# Mutating a nanobody against a bacterial PilZ domain-containing protein

The target is a bacterial PilZ domain-containing protein.

Target sequence: MPTKVSESKQAHGQSTERRRGRRMNSRVPVRLEWDDAGGKRSSAEAHTRIINPYGCMVVLPHSLVLEQRVALTNLSTHSSNAAIIVWKGQSRPDGWEYGVELVAPEMDFWGLEL

Starting nanobody, numbered sequentially along the chain: QVQLVESGGGLVQAGGSLRLSCAASGFTFSNHLMHWYRQAPGKEREWVAAIGRSGSSTHYADSVKGRFTISRDNAKNTVYLQMNSLKPEDTAVYYCNVRKFDAEDGLIPYWGQGTQVTVSS

The predicted pose of the binder on its target:
Amino acid sequence: MPTKVSESKQAHGQSTERRRGRRMNSRVPVRLEWDDAGGKRSSAEAHTRIINPYGCMVVLPHSLVLEQRVALTNLSTHSSNAAIIVWKGQSRPDGWEYGVELVAPEMDFWGLEL
Amino acid sequence: QVQLVESGGGLVQAGGSLRLSCAASGFTFSNHLMHWYRQAPGKEREWVAAIGRSGSSTHYADSVKGRFTISRDNAKNTVYLQMNSLKPEDTAVYYCNVRKFDAEDGLIPYWGQGTQVTVSS
Repeated sequence: MPTKVSESKQAHGQSTERRRGRRMNSRVPVRLEWDDAGGKRSSAEAHTRIINPYGCMVVLPHSLVLEQRVALTNLSTHSSNAAIIVWKGQSRPDGWEYGVELVAPEMDFWGLEL
Repeated sequence: QVQLVESGGGLVQAGGSLRLSCAASGFTFSNHLMHWYRQAPGKEREWVAAIGRSGSSTHYADSVKGRFTISRDNAKNTVYLQMNSLKPEDTAVYYCNVRKFDAEDGLIPYWGQGTQVTVSS
């Protein structure tokens, strides 16, 4: 049997399967800022495709690498947080999909969620 | 499935040191950022530190910078937190955390059970 059932009993020593963060298929306007390989400050604006308390997905026309450090700003709330590129999807006509992980997530970074 | 098991907590005098370990399994450890959090009695869980996949990039909460060091050993699937110059305010349950990216649901957090650190004055 898969361990998902036994994980409902995981008071001891095991990572529990988290109740999935409430995925919100919201388009939130954000800015990403980073230092490129030459040390020059770059930025891009996008709308998110998926958000939860731990991060988001965006599409950017820039080729970023995994573990690229970025400053992520929610343009609706003006909140900013350090974030890291943790996933890069396939190439698209409008760039690449990126998973963006908030380093120290704040409960209200996205607004009224969670 | 994902399992994170913290160890190394205990009772220590202020100014002392402890080294926490987190043994990880059920995922490709070397492909993921790893985090430490802590939760003091009556307070919300707070982020403490993070480390990149290779161990070369590290990030710290301001309250622990210069005192705590996060590290990892990808051959042993283990992340560590070396805690020096401990203060009573560092008393908390310390948790290991990983977030796995899911293309449909985004970043999904997994937590260990925690290990208690108590710093006496």

Every structure and every effect on binding here comes from computation, and none has been measured.

## F101→W and P109→F

We begin with F101→W and P109→F, and predicted affinity is much lower than for the starting design, our reference. In the reference's CDR3, F101 lies against target M57, W87 and G99, while P109 rests on target Y54. The mutant has no reliable pose. Both side chains grow, so crowding is plausible, but we cannot tell which is responsible.

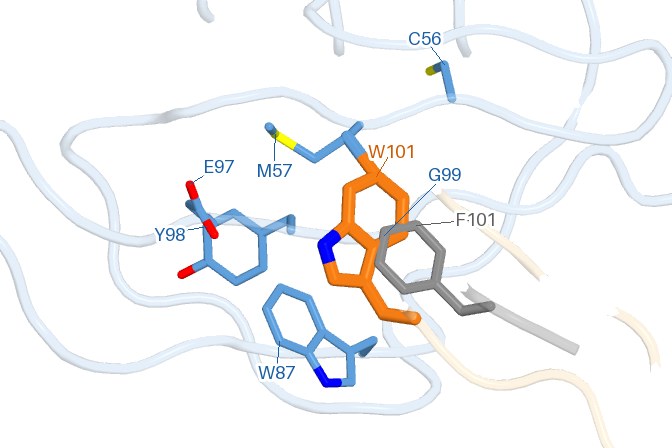
F101→W near target M57, W87 and G99, with the old side chain in gray, the new one in orange and target residues in blue. These views use one predicted model apiece and draw its polar contacts as dashes; the discussion ignores those that don't recur across predictions.

## L33→I and P109→F

Pairing L33→I with P109→F gives much lower predicted affinity. L33, in CDR1, normally touches target I84 and V86, and isoleucine keeps that hydrophobic character while branching closer to the backbone. Again the model finds no convincing complex. Suspicion falls on the shared P109→F, though neither mutant tests it alone.

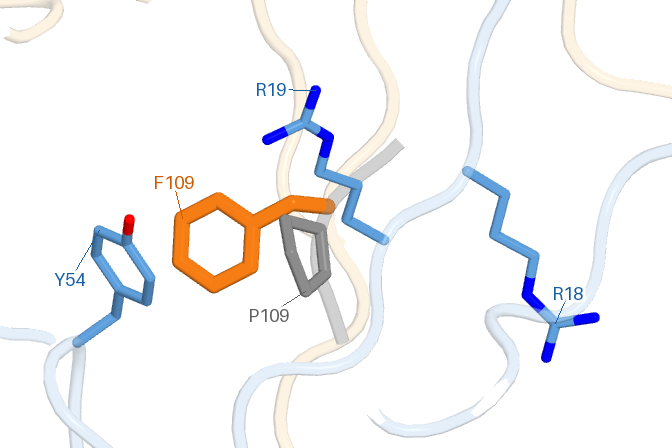
P109→F with target R18, R19 and Y54.

## R99→E and P109→A

With R99→E and P109→A, predicted affinity is far lower. The reference's R99, in CDR3, forms a salt bridge with target E101, hydrogen-bonds to the backbone of target L102, and lies against target Y54 and P105. Glutamate would bring a negative charge toward another, and alanine gives up proline's ring. Either could hurt, and there is no dependable pose to inspect.

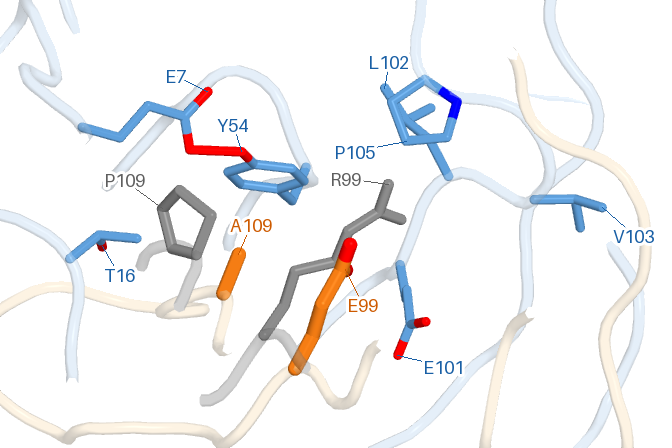
R99→E and P109→A with target Y54, E101, L102 and P105.

## F101→L

Now take F101→L alone: predicted affinity is about the same, and we keep the reference. Leucine still meets target M57 and W87 but no longer reaches target G99. The pose shifts, bringing binder L107 against target V86. So this patch seems to accept a hydrophobic side chain without an aromatic ring.

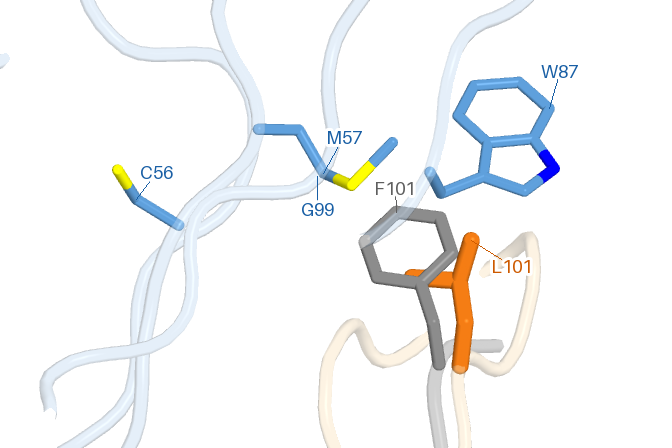
F101→L beside target M57, W87 and G99.

## R99→N and L107→R

Predicted affinity is much lower for R99→N with L107→R. In the reference, CDR3's L107 leans on target Y54 and E101, and its backbone hydrogen-bonds to target N52. Asparagine at binder 99 cannot make the old salt bridge, and arginine puts a charge where leucine used to pack. With no trustworthy pose, both remain possible causes.

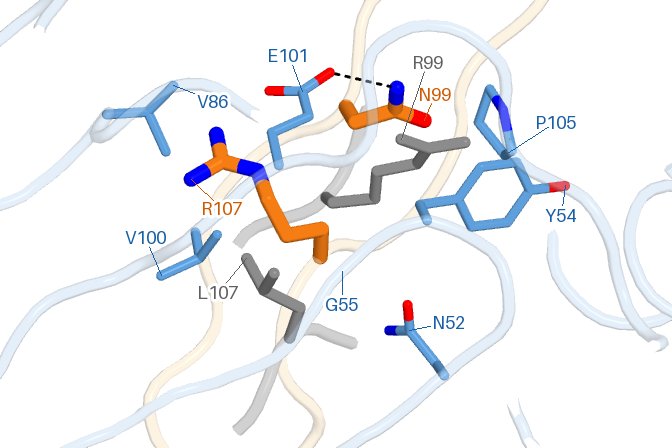
L107→R and R99→N with target N52, Y54 and E101.

## P109→W

P109→W by itself leaves predicted affinity far lower. The compact ring that sat on target Y54 becomes a bulky indole, and the complex can no longer be placed with confidence. Here one mutation is enough. Since the mutant carrying alanine also fared poorly, proline's shape or its restraint on the backbone may matter more than size alone.

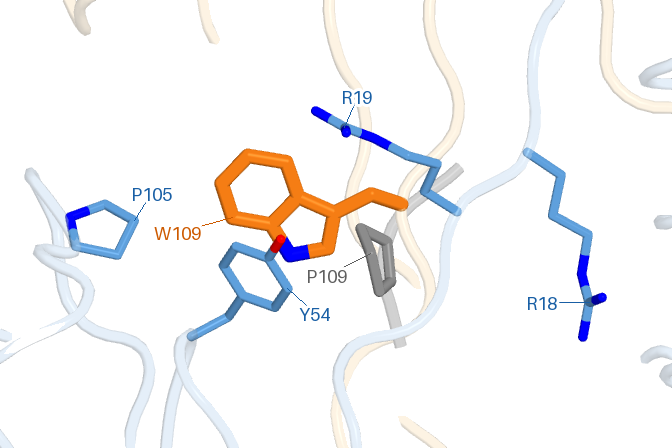
P109→W near target R18, R19, Y54 and P105.

## R99→K and A103→P

For R99→K with A103→P, predicted affinity is higher, and this mutant becomes the reference. The pose moves. Lysine keeps the salt bridge to target E101 and the packing on target Y54, while giving up target L102 and P105. Also in CDR3, A103 only grazed target I50 and M57, whereas proline settles against target W87. A proline can both stiffen a loop and pack well on an aromatic ring, but we cannot divide the credit between these mutations.

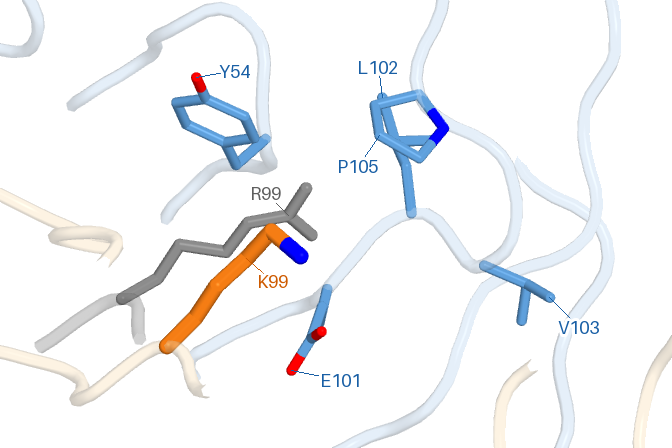
R99→K with target Y54, E101, L102 and P105.

## G52→P

In CDR2, G52→P gives higher predicted affinity, so we carry it forward. Glycine hardly reached target E67, and proline now packs against it. Binder S54 gains a backbone hydrogen bond to that same glutamate, and binder L33 gains contact with target E101. Replacing the most flexible residue with the most constrained may hold CDR2 in a shape that suits the target.

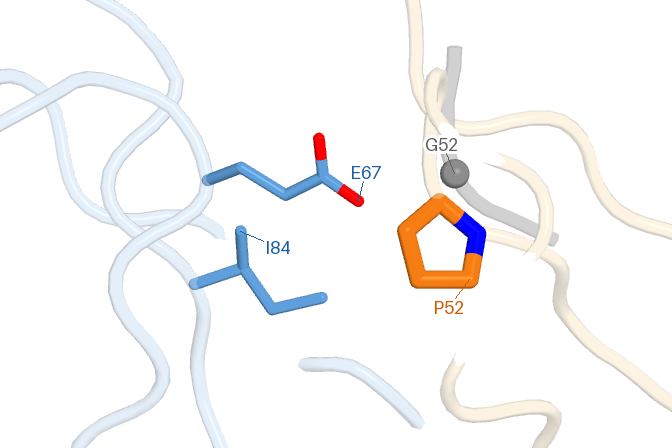
G52→P beside target E67 and I84.

## L33→M

L33→M yields higher predicted affinity and a new reference. Methionine touches target I84 and E101, just as leucine did, and binder K99 actually loses its salt bridge to target E101. The contacts do not explain the gain. An unbranched, flexible side chain may simply fit this space better.

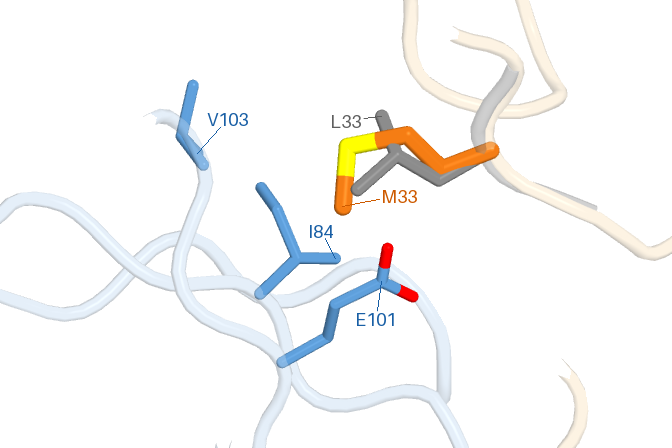
L33→M near target I84, E101 and V103, with the old binder superimposed on the new pose.

## L107→S and Y110→V

Combine L107→S with Y110→V, and predicted affinity is lower. Serine retains the backbone hydrogen bond to target N52 but loses leucine's packing on target Y54, G55 and E101. Binder position 110, in CDR3, has no consistent contact in either design. The pose shifts and binder F101 picks up target V86, yet the lost packing may outweigh that. We stay with the reference.

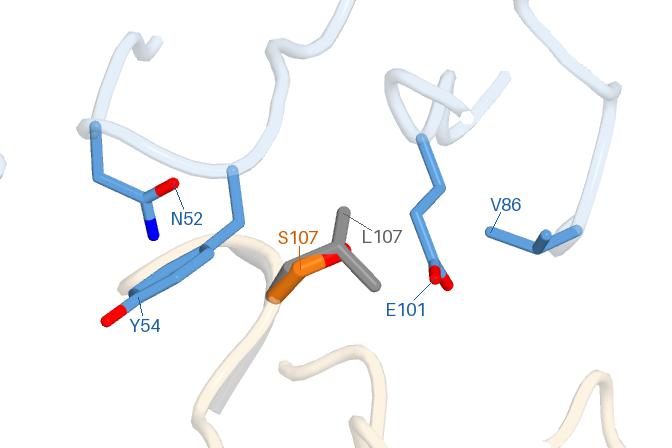
L107→S with target N52, Y54 and E101, the old binder overlaid on the new pose.

## A50→L and D102→E

A50→L together with D102→E has lower predicted affinity. In CDR2, alanine merely brushed target V103, and leucine packs on both target I84 and V103. In CDR3, aspartate had no lasting partner, and glutamate forms a salt bridge with target R18. Binder H59 also engages target R69, and binder K99 recovers its salt bridge.

But the pose shifts, and hydrogen bonds are lost from binder W47 to the target V103 backbone and from binder S54 to target E67. The new contacts apparently do not repay that loss.

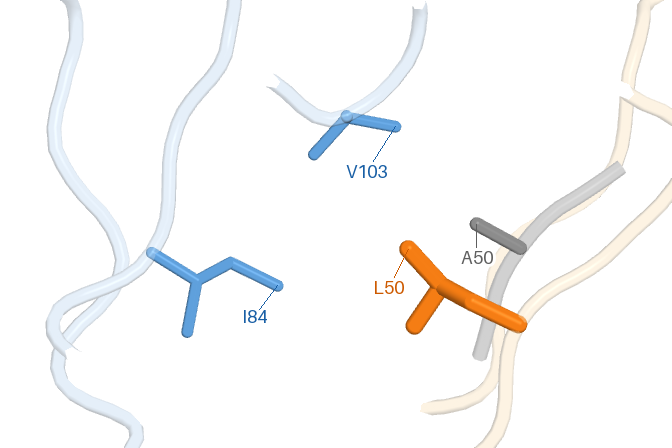
A50→L beside target I84 and V103.

## E104→R

E104→R leaves predicted affinity essentially unchanged, and the reference stands. Glutamate and arginine alike only skim target I50. This CDR3 side chain sits at the margin of the interface, which probably explains why reversing its charge matters so little.

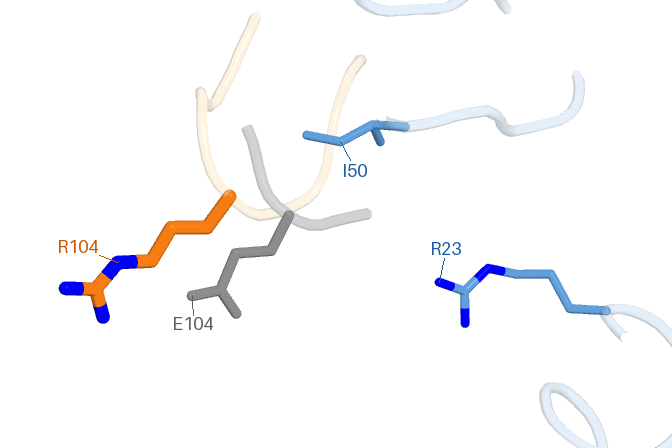
E104→R with target R23 and I50.

## P52→R and F101→L

When P52→R accompanies F101→L, predicted affinity is lower. Leucine keeps phenylalanine's partners. Arginine packs on target E67 and I84, and it forms both a salt bridge with E67 and a hydrogen bond to its backbone. However, it also comes close to the like charge of target R69. As the pose shifts, binder P103 gains a backbone hydrogen bond to target R49, while binder R53 and S54 lose hydrogen bonds to target E67. F101→L was neutral earlier, so arginine is the likelier cause, although the background has since changed.

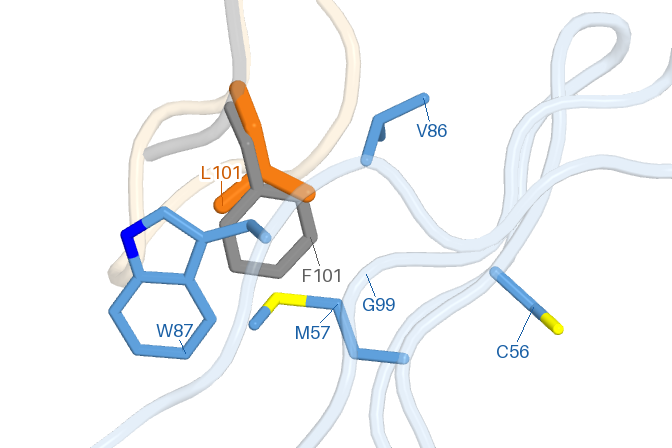
F101→L among target M57, V86, W87 and G99.

## F101→Y and Y110→L

Predicted affinity comes out lower with F101→Y and Y110→L. Tyrosine preserves the packing on target M57, W87 and G99 and adds a hydrogen bond to target E97. In the shifted pose, binder S56 also bonds to target E67. Binder position 110 stays clear of steady contact. These contacts do not account for the decline. Burying a hydroxyl may be costly, or Y110 may support the nanobody's own structure.

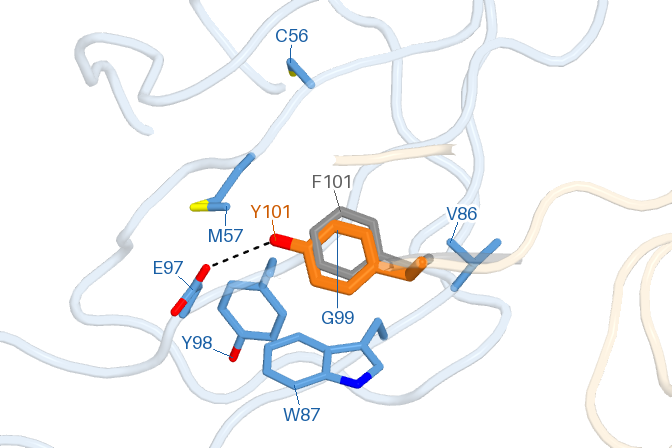
F101→Y with target M57, W87, E97 and G99.

## D105→L and L107→P

The CDR3 pair D105→L and L107→P brings higher predicted affinity, and we adopt both. Each position keeps its backbone hydrogen bond to target N52, and proline covers target Y54, G55 and E101 as leucine did. The pose adjusts so that binder F101 also meets target V86. Proline may preorganize the loop, and leucine at 105 removes a charge that has no salt bridge in the reference. Neither mutation is tested separately.

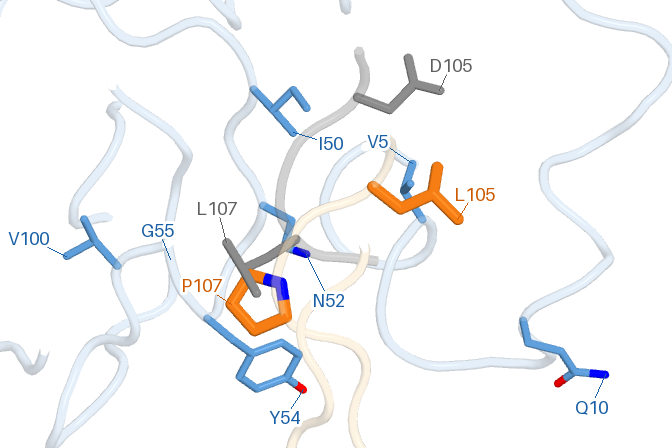
L107→P and D105→L near target I50, N52, Y54 and G55.

## P52→F and P109→Y

With P52→F and P109→Y, predicted affinity is much lower. The binder prolines that rested on target E67 and Y54, respectively, both give way to large aromatics, and no credible pose emerges. Extra bulk and looser loops could each contribute. The result fits the earlier replacements of P109, though it does not isolate that position.

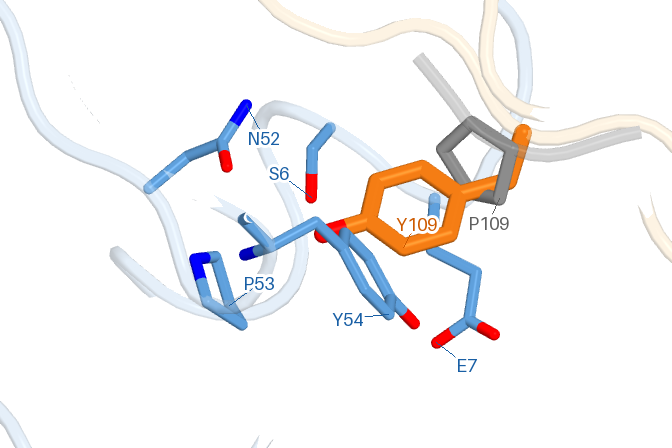
P109→Y near target N52, P53 and Y54, with the mutant placed on the earlier design's pose.

## G106→F and P107→L

G106→F plus P107→L makes predicted affinity far lower. CDR3's glycine scarcely touched target I50 and N52, whereas phenylalanine spreads over both and onto target G55, C56 and M57. Leucine keeps proline's contacts except target G55, and binder F101 loses target V86. Leucine at 107 served in earlier references, so losing glycine's small size or backbone freedom may be part of the cost, despite the broader contact.

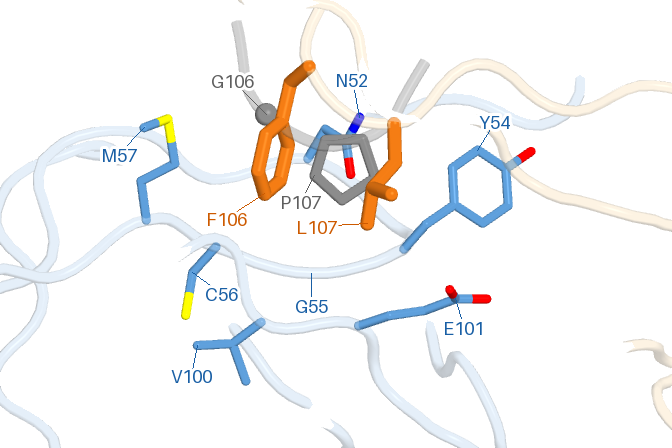
P107→L and G106→F with target N52, Y54, G55, M57 and E101.

## P107→T

For P107→T alone, predicted affinity is much lower. Threonine holds the backbone hydrogen bond to target N52 and still touches target Y54, but it lets go of target G55 and E101. The effect spreads: binder L105 loses its own bond to target N52, and binder F101 leaves target V86. This suggests that proline both fills its site and positions the surrounding loop.

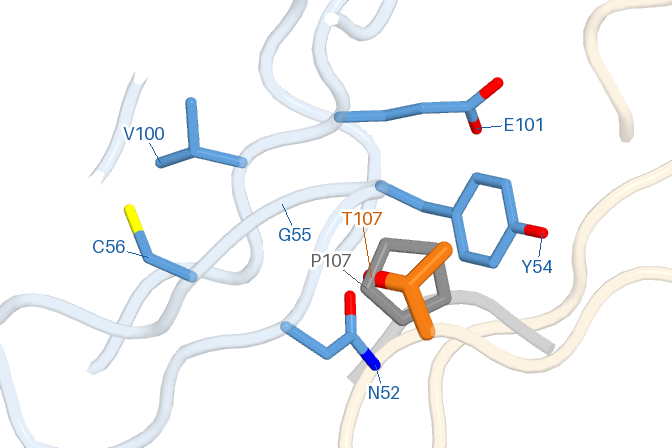
P107→T beside target N52, Y54, G55 and E101.

## S54→Q

S54→Q, in CDR2, makes no appreciable difference to predicted affinity, so we retain serine. The pose shifts, but the backbone hydrogen bond to target E67 survives. Glutamine trades serine's side-chain hydrogen bond for packing against that glutamate, and the exchange appears roughly even.

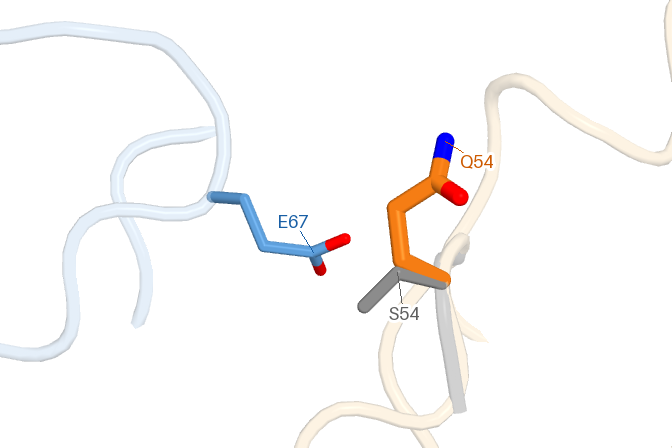
S54→Q beside target E67, with the old binder aligned to the new pose.

## What this target wants from a binder

The best design overall carries L33→M, G52→P, R99→K, A103→P, D105→L and L107→P. Its predicted affinity is much higher than the starting design's, and its interface is modelled with confidence.

Final sequence: QVQLVESGGGLVQAGGSLRLSCAASGFTFSNHMMHWYRQAPGKEREWVAAIPRSGSSTHYADSVKGRFTISRDNAKNTVYLQMNSLKPEDTAVYYCNVKKFDPELGPIPYWGQGTQVTVSS

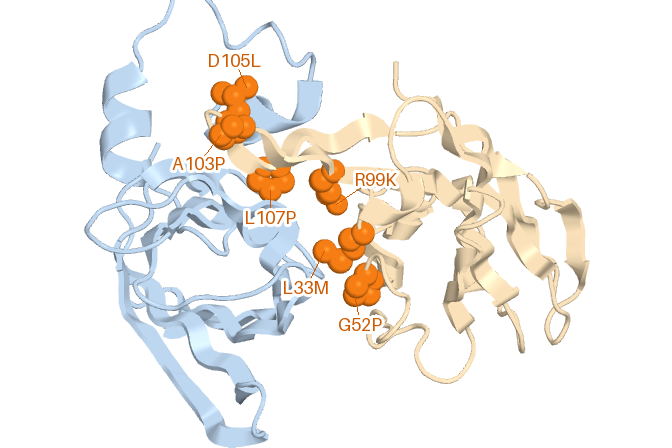
The final complex, with the target in pale blue, the binder in pale orange and side chains that differ from the start as orange spheres.

In CDR3, the predictions favor compact, constrained packing: binder P107 and P109 on target Y54, binder P103 on target W87, and the backbone of binder 105 and 107 bonded to target N52. Binder 101 suits a hydrophobic side chain against target M57 and W87, with phenylalanine retained and leucine tolerated in the starting design. At binder 99, only designs with lysine or arginine near target E101 hold a pose, although the salt bridge itself appears dispensable.

In CDR2, they favor P52 alongside R53 and S54, all gathered on target E67, with R53 supplying the salt bridge. In CDR1, M33 is preferred against target I84 and E101. The binder's H35 hydrogen-bonds to target E101, and its W47 and H59 meet target V103, though none of these three is varied here.

The predictions argue against replacing binder P109 or putting a small polar residue at binder 107. Less certainly, because the mutations come in pairs, they disfavor bulk at binder 50, 52 and 106. Added contacts are a poor guide when they come at the expense of the loop shapes and hydrogen bonds already holding the interface together.